Q: The target is a nucleotidyltransferase domain protein from Lentisphaerae bacterium ADurb.BinA184.

Target sequence: MSQMLNERDIQEIVRRIVEVADPERIILFGSYANGTATEDSDVDLLVVTEALVGPREETVRVRRALDPFRVGFDLILCSTEDFEVRRQAKWHIVYEADKTGRLLYDRRGIQPTGAQRVA

Starting minibinder: SEEERRRREAREARRRMWEILEEAESDEELKRRLEALLAELAGRKPPEFVADPWEVYLYAVNRYLAADQ

Predicted starting complex, target first:
């Protein structure tokens, strides 16, 4: 019984990422965000952190925290500063995540419960 | 089918990207291996002015996200 991720899975993913990376925000994008995901779809996540000193090492740390999930992940980590710059570059994945994504977590205390889909 | 083959190839490519991120021991090795993967899958290299290995990684992810959609 192949499984697509459900909302409970998504909340657990968020919890794990927050524990290891302490991000400012997490944005879900791609097929899971627009409702076209299948059991073969990757989970596309943009993780924005205030400071990102070792992006490779942090990306590996976050990915390992998600090892228990049996889906592919497409993880993009960037600093808040890089996010602001790259969200304006239409050829960049950050642009797509910003324009079409679903906010899953915001450090300022906005908790995504399905009611938090304001652009 | 052709669509199924493309999906298998994308999953394999993503797995190989993660292996490169975990295995590379230097920025030079990381960049070299990611560029080689891109050449294999897309038939081209990123622009030569892209010197930062992390930018090469982001370029690779952009390539697979576009193909996955």
């Amino acid at each position: 019984m192949s499984q697509m991720l459900n909302e409970r899975d998504i909340q657990e993913i968020v919890r794990r990422i927050v524990e290891v990376a302490d991000p400012e925000r997490i944005i879900l994008f791609g097929s899971y965000a627009n409702g076209t995901a299948t059991e073969d779809s990757d989970v596309d996540l943009l993780v924005v952190t205030e400071a990102l000193v070792g992006p490779r090492e942090e990306t590996v740390r976050v990915r390992r925290a998600l090892d228990p999930f049996r889906v592919g992940f497409d993880l993009i980590l960037c600093s808040t500063e890089d996010f602001e710059v790259r969200r304006q570059a239409k050829w960049h994945i950050v642009y797509e995540a910003d324009k079409t994504g679903r906010l899953l977590y915001d450090r300022r205390g906005i908790q995504p419960t399905g009611a938090q889909r304001v652009a | 089918s052709e669509e199924e083959r493309r999906r298998r190839e994308a999953r394999e490519a993503r797995r190989r990207m993660w292996e490169i991120l975990e295995e590379a021991e230097s920025d030079e090795e990381l960049k070299r291996r990611l560029e080689a993967l891109l050449a294999e899958l897309a038939g081209r290299k990123p622009p030569e002015f892209v010197a930062d290995p992390w930018e090469v990684y982001l370029y690779a992810v952009n390539r697979y996200l576009a193909a996955d959609q």

A: All structures and effects on binding here are computed estimates, untested by experiment.

Q: Might a binder with Leu21Asp and Glu22Lys be expected to bind more poorly?

A: Yes, much poorer binding is expected. In the parent sequence, the best design so far, the backbone of Leu21 hydrogen-bonds to target Arg56, and Glu22 rests against target Val60. The variant cannot be placed reliably, so its contacts are unknown and neither first-helix edit can be singled out.

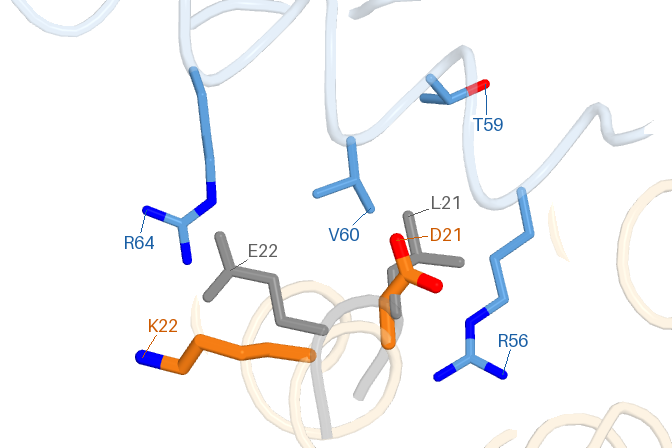
Leu21Asp and Glu22Lys overlaid on the parent pose near target Arg56 and Val60, with old side chains gray, new ones orange and target residues blue. Here and below, any dashes link polar atoms that lie close in one sampled model; the text goes by what most predictions agree on, which may be fewer bonds.

Q: After Leu58Gly and Val61Leu, does predicted binding go down?

A: No, it rises sharply, and both edits enter the parent sequence. In the third helix, Leu58 only grazes target Ile76 and Arg86, whereas Gly58 makes a backbone-to-backbone hydrogen bond with target Ile93. Leu61 keeps valine's contact with target Ile76 and also reaches Ile93. Glycine may let the helix approach while leucine fills a hydrophobic gap, though their contributions cannot be separated. Among other shifts, binder Asp27 gains a salt bridge to target Arg56, and binder Asn62 loses its hydrogen bond to target Ile93.

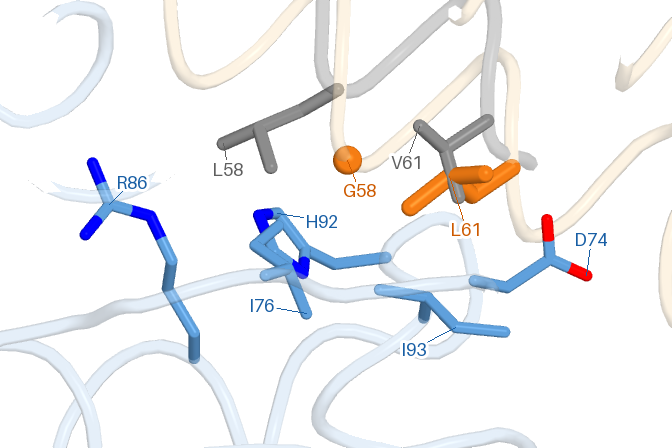
Leu58Gly and Val61Leu beside target Ile76, Arg86 and Ile93.

Q: Any binding penalty from Glu25Met with Asp27Tyr?

A: Yes, a large predicted penalty. Binder Glu25 only brushes target Arg56, but Asp27 pairs with its charge. Neutral tyrosine cannot keep that salt bridge, which may be why no dependable binding arrangement emerges.

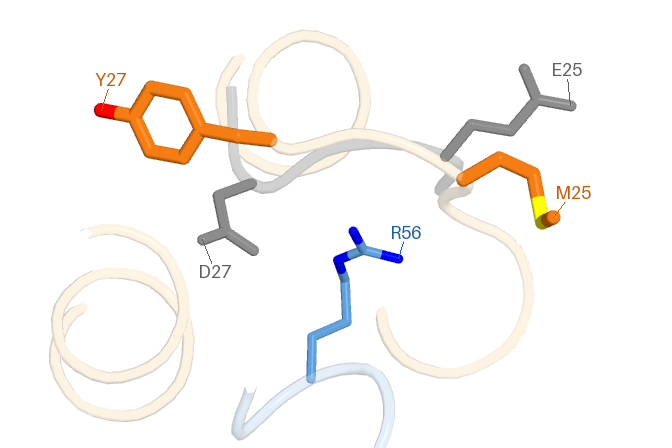
Glu25Met and Asp27Tyr overlaid on the parent pose beside target Arg56.

Q: Tell me if Trp54Arg with Tyr57Phe compromises binding.

A: Yes, modelled binding is badly compromised. Binder Trp54 lies against target Pro55, Arg56, Thr59 and Ile76 and hydrogen-bonds to the Leu77 backbone; binder Tyr57 bonds to the backbone of target Leu75. The variant's placement is uncertain, but arginine would bring positive charge near target Arg56, and phenylalanine lacks tyrosine's hydrogen-bonding hydroxyl.

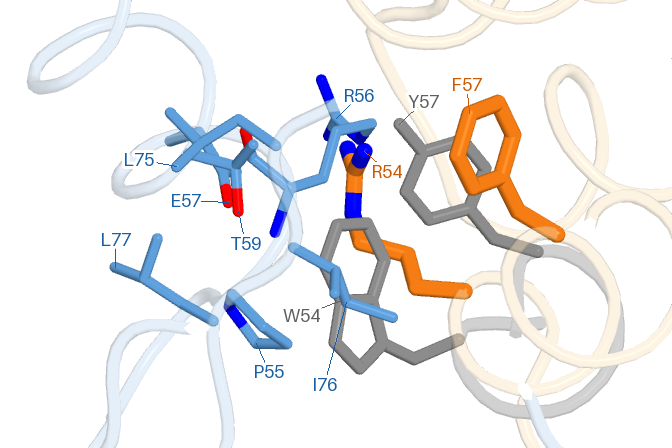
Trp54Arg and Tyr57Phe overlaid on the parent pose near target Arg56, Leu75, Ile76 and Leu77.

Q: Might Leu21Ile with Gln69Pro be expected to weaken binding?

A: Yes, far weaker binding is expected. Binder Leu21 now sits against target Arg56 and Val60, while the binder's terminal Gln69 has no lasting contact. Isoleucine branches closer to the backbone and may fit less well, but without a trustworthy complex, the size of the loss is unexplained.

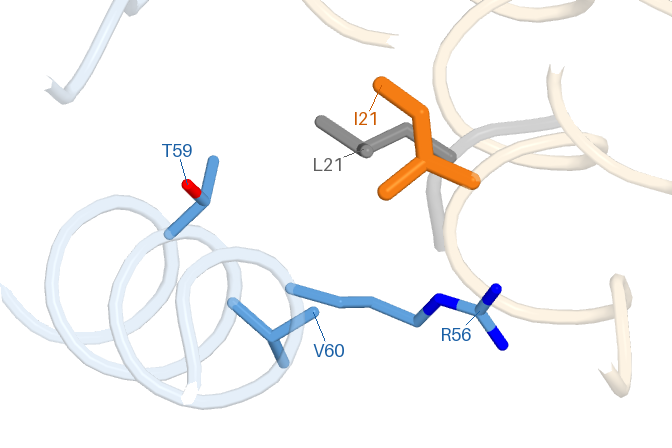
Leu21Ile beside target Arg56, Thr59 and Val60.

Q: Does predicted binding fall after Gly58Thr and Leu65Lys?

A: Yes, it falls steeply, leaving no clear docking position. Threonine could crowd the backbone contact between binder Gly58 and target Ile93. Binder Leu65 touches target Phe29, Asp44 and Ile93, a largely hydrophobic patch that may suit lysine poorly despite the aspartate.

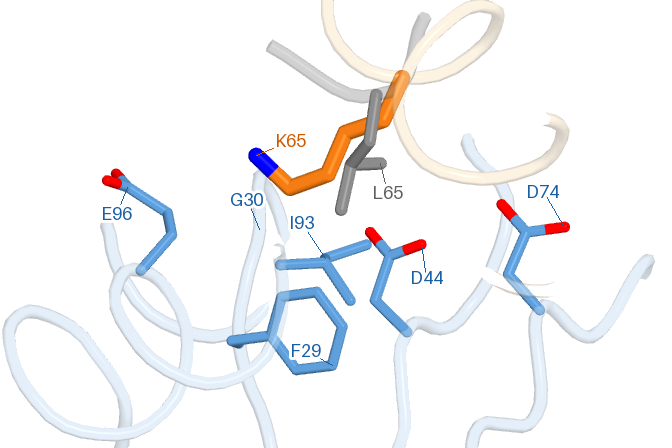
Leu65Lys beside target Phe29, Asp44 and Ile93.

Q: Is there a penalty for Arg14Tyr with Trp54Asn?

A: Yes, a heavy one is predicted. Binder Arg14 forms salt bridges with target Asp42 and Asp74, which tyrosine cannot replace, and asparagine is probably too small to cover the surface under Trp54. The new contacts are unresolved.

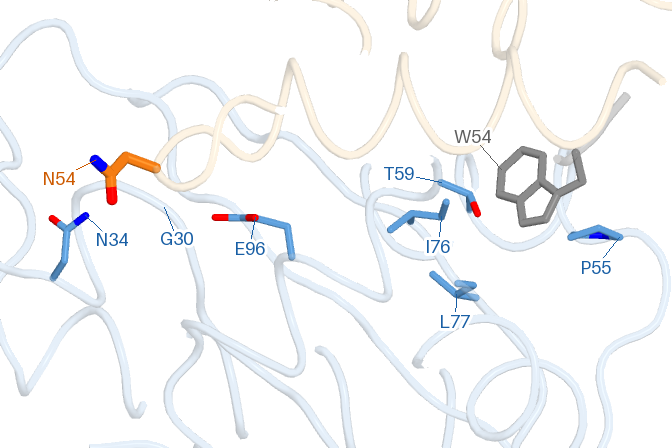
Trp54Asn overlaid on the parent pose near target Pro55, Thr59, Ile76 and Leu77.

Q: Tell me whether Arg14His with Trp18Asp harms binding.

A: It does, severely, in the prediction. Binder Trp18 covers target Thr59, Val60 and Arg63. No convincing complex forms, plausibly because aspartate gives up that broad packing while the shorter, mostly neutral histidine gives up Arg14's salt bridges.

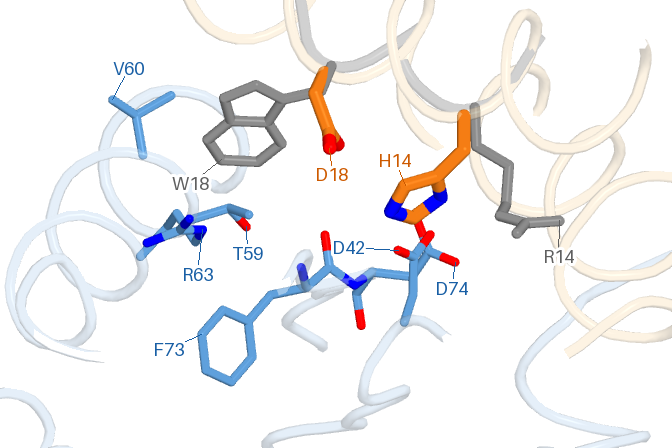
Arg14His and Trp18Asp overlaid on the parent pose near target Asp42, Thr59, Arg63 and Asp74.

Q: Might the variant with Asp27Gln and Tyr57Phe bind more poorly?

A: Yes, much poorer binding is expected, and its position is uncertain. The edits remove the charge that pairs with target Arg56 and the hydroxyl that bonds to target Leu75. Either loss could matter, since neither edit appears alone.

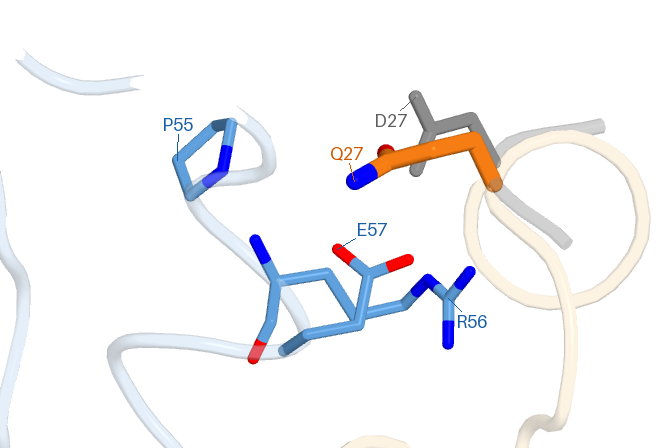
Asp27Gln overlaid on the parent pose near target Pro55, Arg56 and Glu57.

Q: With Arg14Met and Leu21Met, does binding go down?

A: Yes, predicted binding drops a long way. Methionine cannot reproduce Arg14's pairing with target Asp42 and Asp74, and it may settle less firmly than Leu21 against target Arg56 and Val60. Both are inferences, as the variant has no reliable placement.

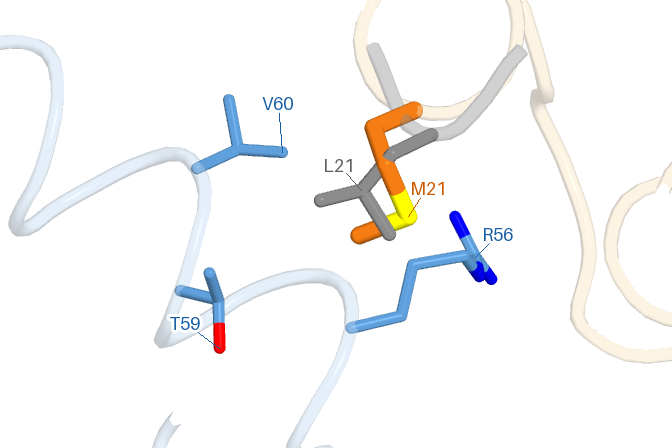
Leu21Met overlaid on the parent pose near target Arg56, Thr59 and Val60.

Q: Any binding cost from Asn62Leu?

A: Yes, a large computed cost. Binder Asn62 hydrogen-bonds to the backbones of target Lys90 and Trp91 and nestles against Trp91, His92 and Ile93. Leucine, similar in size but nonpolar, yields no credible complex, suggesting that this target loop needs a hydrogen-bonding partner.

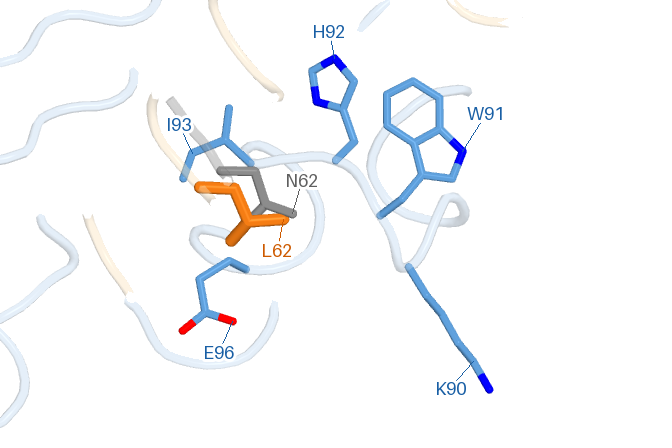
Asn62Leu beside target Lys90, Trp91, His92 and Ile93.

Q: Tell me if Gly58Asn compromises binding.

A: Yes, predicted binding is greatly weakened, with no well-defined docking. Binder Gly58 meets target Ile93 backbone to backbone, probably leaving little room for a side chain. That fits the threonine variant too, and the absence of this bond with the original leucine.

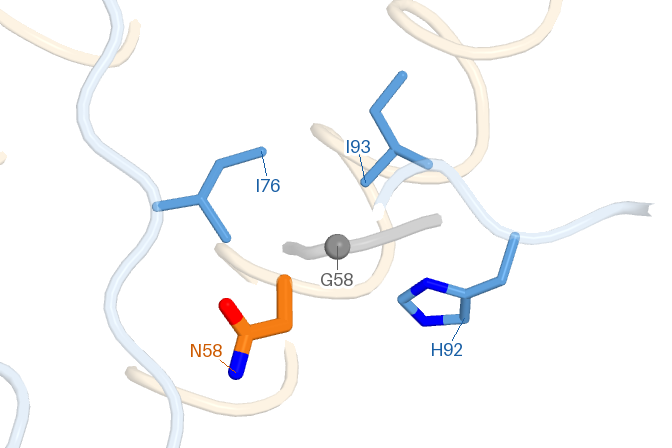
Gly58Asn beside target Ile76, His92 and Ile93.

Q: Would Ala24Thr with Tyr59Glu be expected to bind less well?

A: Yes, far less well in the model. The backbone of binder Ala24 bonds to target Arg56, and binder Tyr59 leans on target Trp91. The new contacts cannot be assigned, but threonine might distort the binder's loop, and glutamate offers no aromatic face.

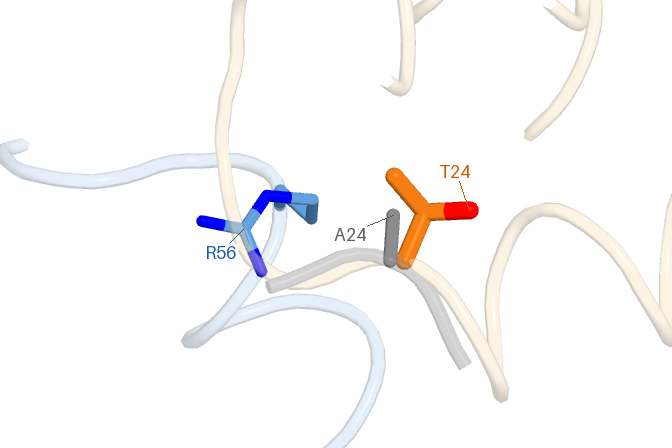
Ala24Thr overlaid on the parent pose beside target Arg56.

Q: After Val50Lys and Tyr57Trp, does binding decline?

A: Yes, a steep decline is predicted. Binder Val50 touches target Trp91, whereas Lys50 finds no steady partner. Trp57 keeps tyrosine's hydrogen bond to target Leu75 but loses the packing against Ile76. Binder Glu55 also loses its packing with target Trp91, and binder Asn62 its bond to that residue. A looser hold around it may outweigh new contacts made by binder Trp18 and Leu61.

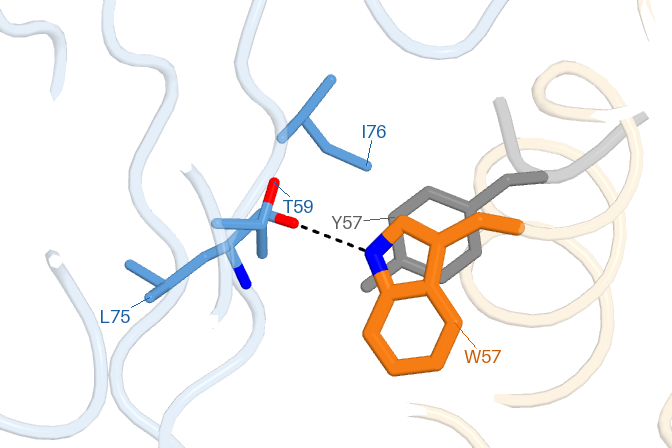
Tyr57Trp beside target Thr59, Leu75 and Ile76.

Q: Any penalty from Val50Ile with Leu65Phe?

A: None; the prediction is a gain, and both edits join the parent sequence. Ile50 preserves the contact with target Trp91. Phe65 keeps leucine's contacts with target Phe29 and Ile93 and trades Asp44 for Gly30 and Glu96. Larger hydrophobic groups may cover these surfaces more fully, though either edit could be responsible.

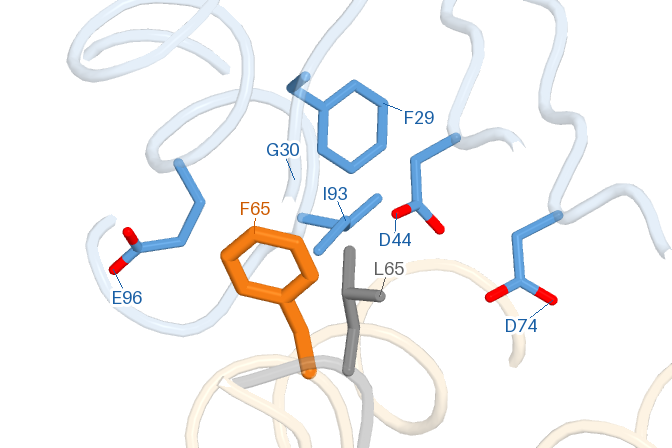
Leu65Phe beside target Phe29, Gly30, Ile93 and Glu96.

Q: Tell me whether Glu55Asp impairs binding.

A: It doesn't; it strengthens predicted binding and is kept in the parent sequence. Both acids form a salt bridge with target Arg86 and touch Trp91, though aspartate no longer packs against Arg86. The shorter side chain may give up less freedom on binding, but the contacts alone don't explain the gain.

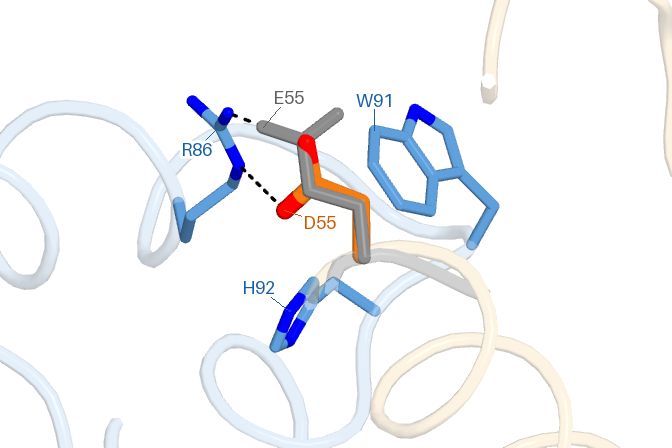
Glu55Asp beside target Arg86, Trp91 and His92.

Q: Might Trp54Glu with Asn62Leu bind more poorly?

A: Yes, much poorer binding is expected, with no dependable placement. The edits remove the ring that spans target Pro55, Arg56, Thr59 and Ile76, and the amide that bonds to target Lys90 and Trp91. Asn62Leu alone is very damaging in an earlier parent sequence, so the share due to Trp54Glu is unknown.

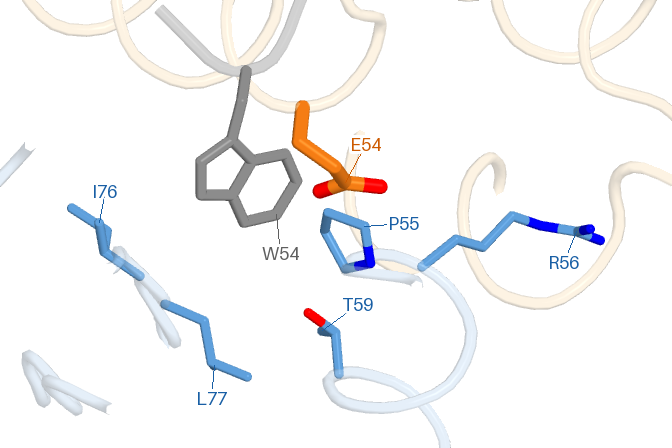
Trp54Glu beside target Pro55, Arg56, Thr59, Ile76 and Leu77.

Q: Which design is best overall?

A: The one carrying Val50Ile, Glu55Asp, Leu58Gly, Val61Leu and Leu65Phe. It is predicted to bind far better than the start, with a confidently modelled interface.

Its sequence is: SEEERRRREAREARRRMWEILEEAESDEELKRRLEALLAELAGRKPPEFIADPWDVYGYALNRYFAADQ

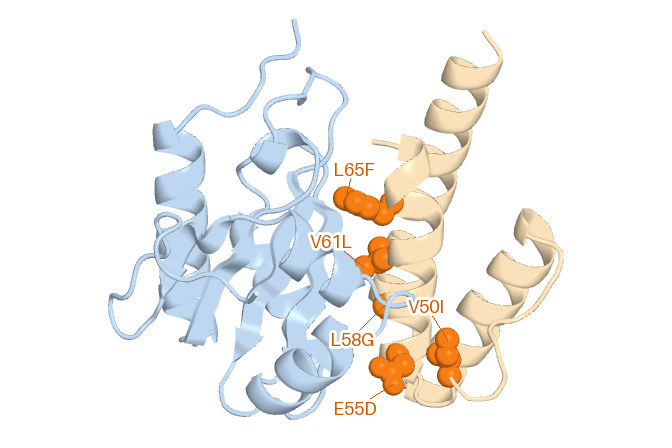
The final complex, with the target pale blue, the binder pale orange and side chains that differ from the start as orange spheres.

Q: What does this target want from a binder?

A: The predictions favor a closely fitting third helix. On the binder, that means Gly58 for the backbone approach to target Ile93, Leu61 and Phe65 for hydrophobic cover nearby, and Trp54, Tyr57 and Asn62 to combine packing with hydrogen bonds to the target's backbone. Binder Phe49, Ile50 and Tyr59 supply nonpolar surface around target Trp91, while Trp18 and Leu21 provide the first helix's packing.

They also favor complementary charges: binder Arg14 facing target Asp42 and Asp74, binder Asp27 facing target Arg56, and a short acid at binder position 55 facing target Arg86.

The clearest things to avoid are a larger residue at binder position 58 and a nonpolar replacement for Asn62. Paired edits also argue, less directly, against removing the salt bridges, replacing the interface aromatics or putting charges at hydrophobic binder positions 21, 50 and 65.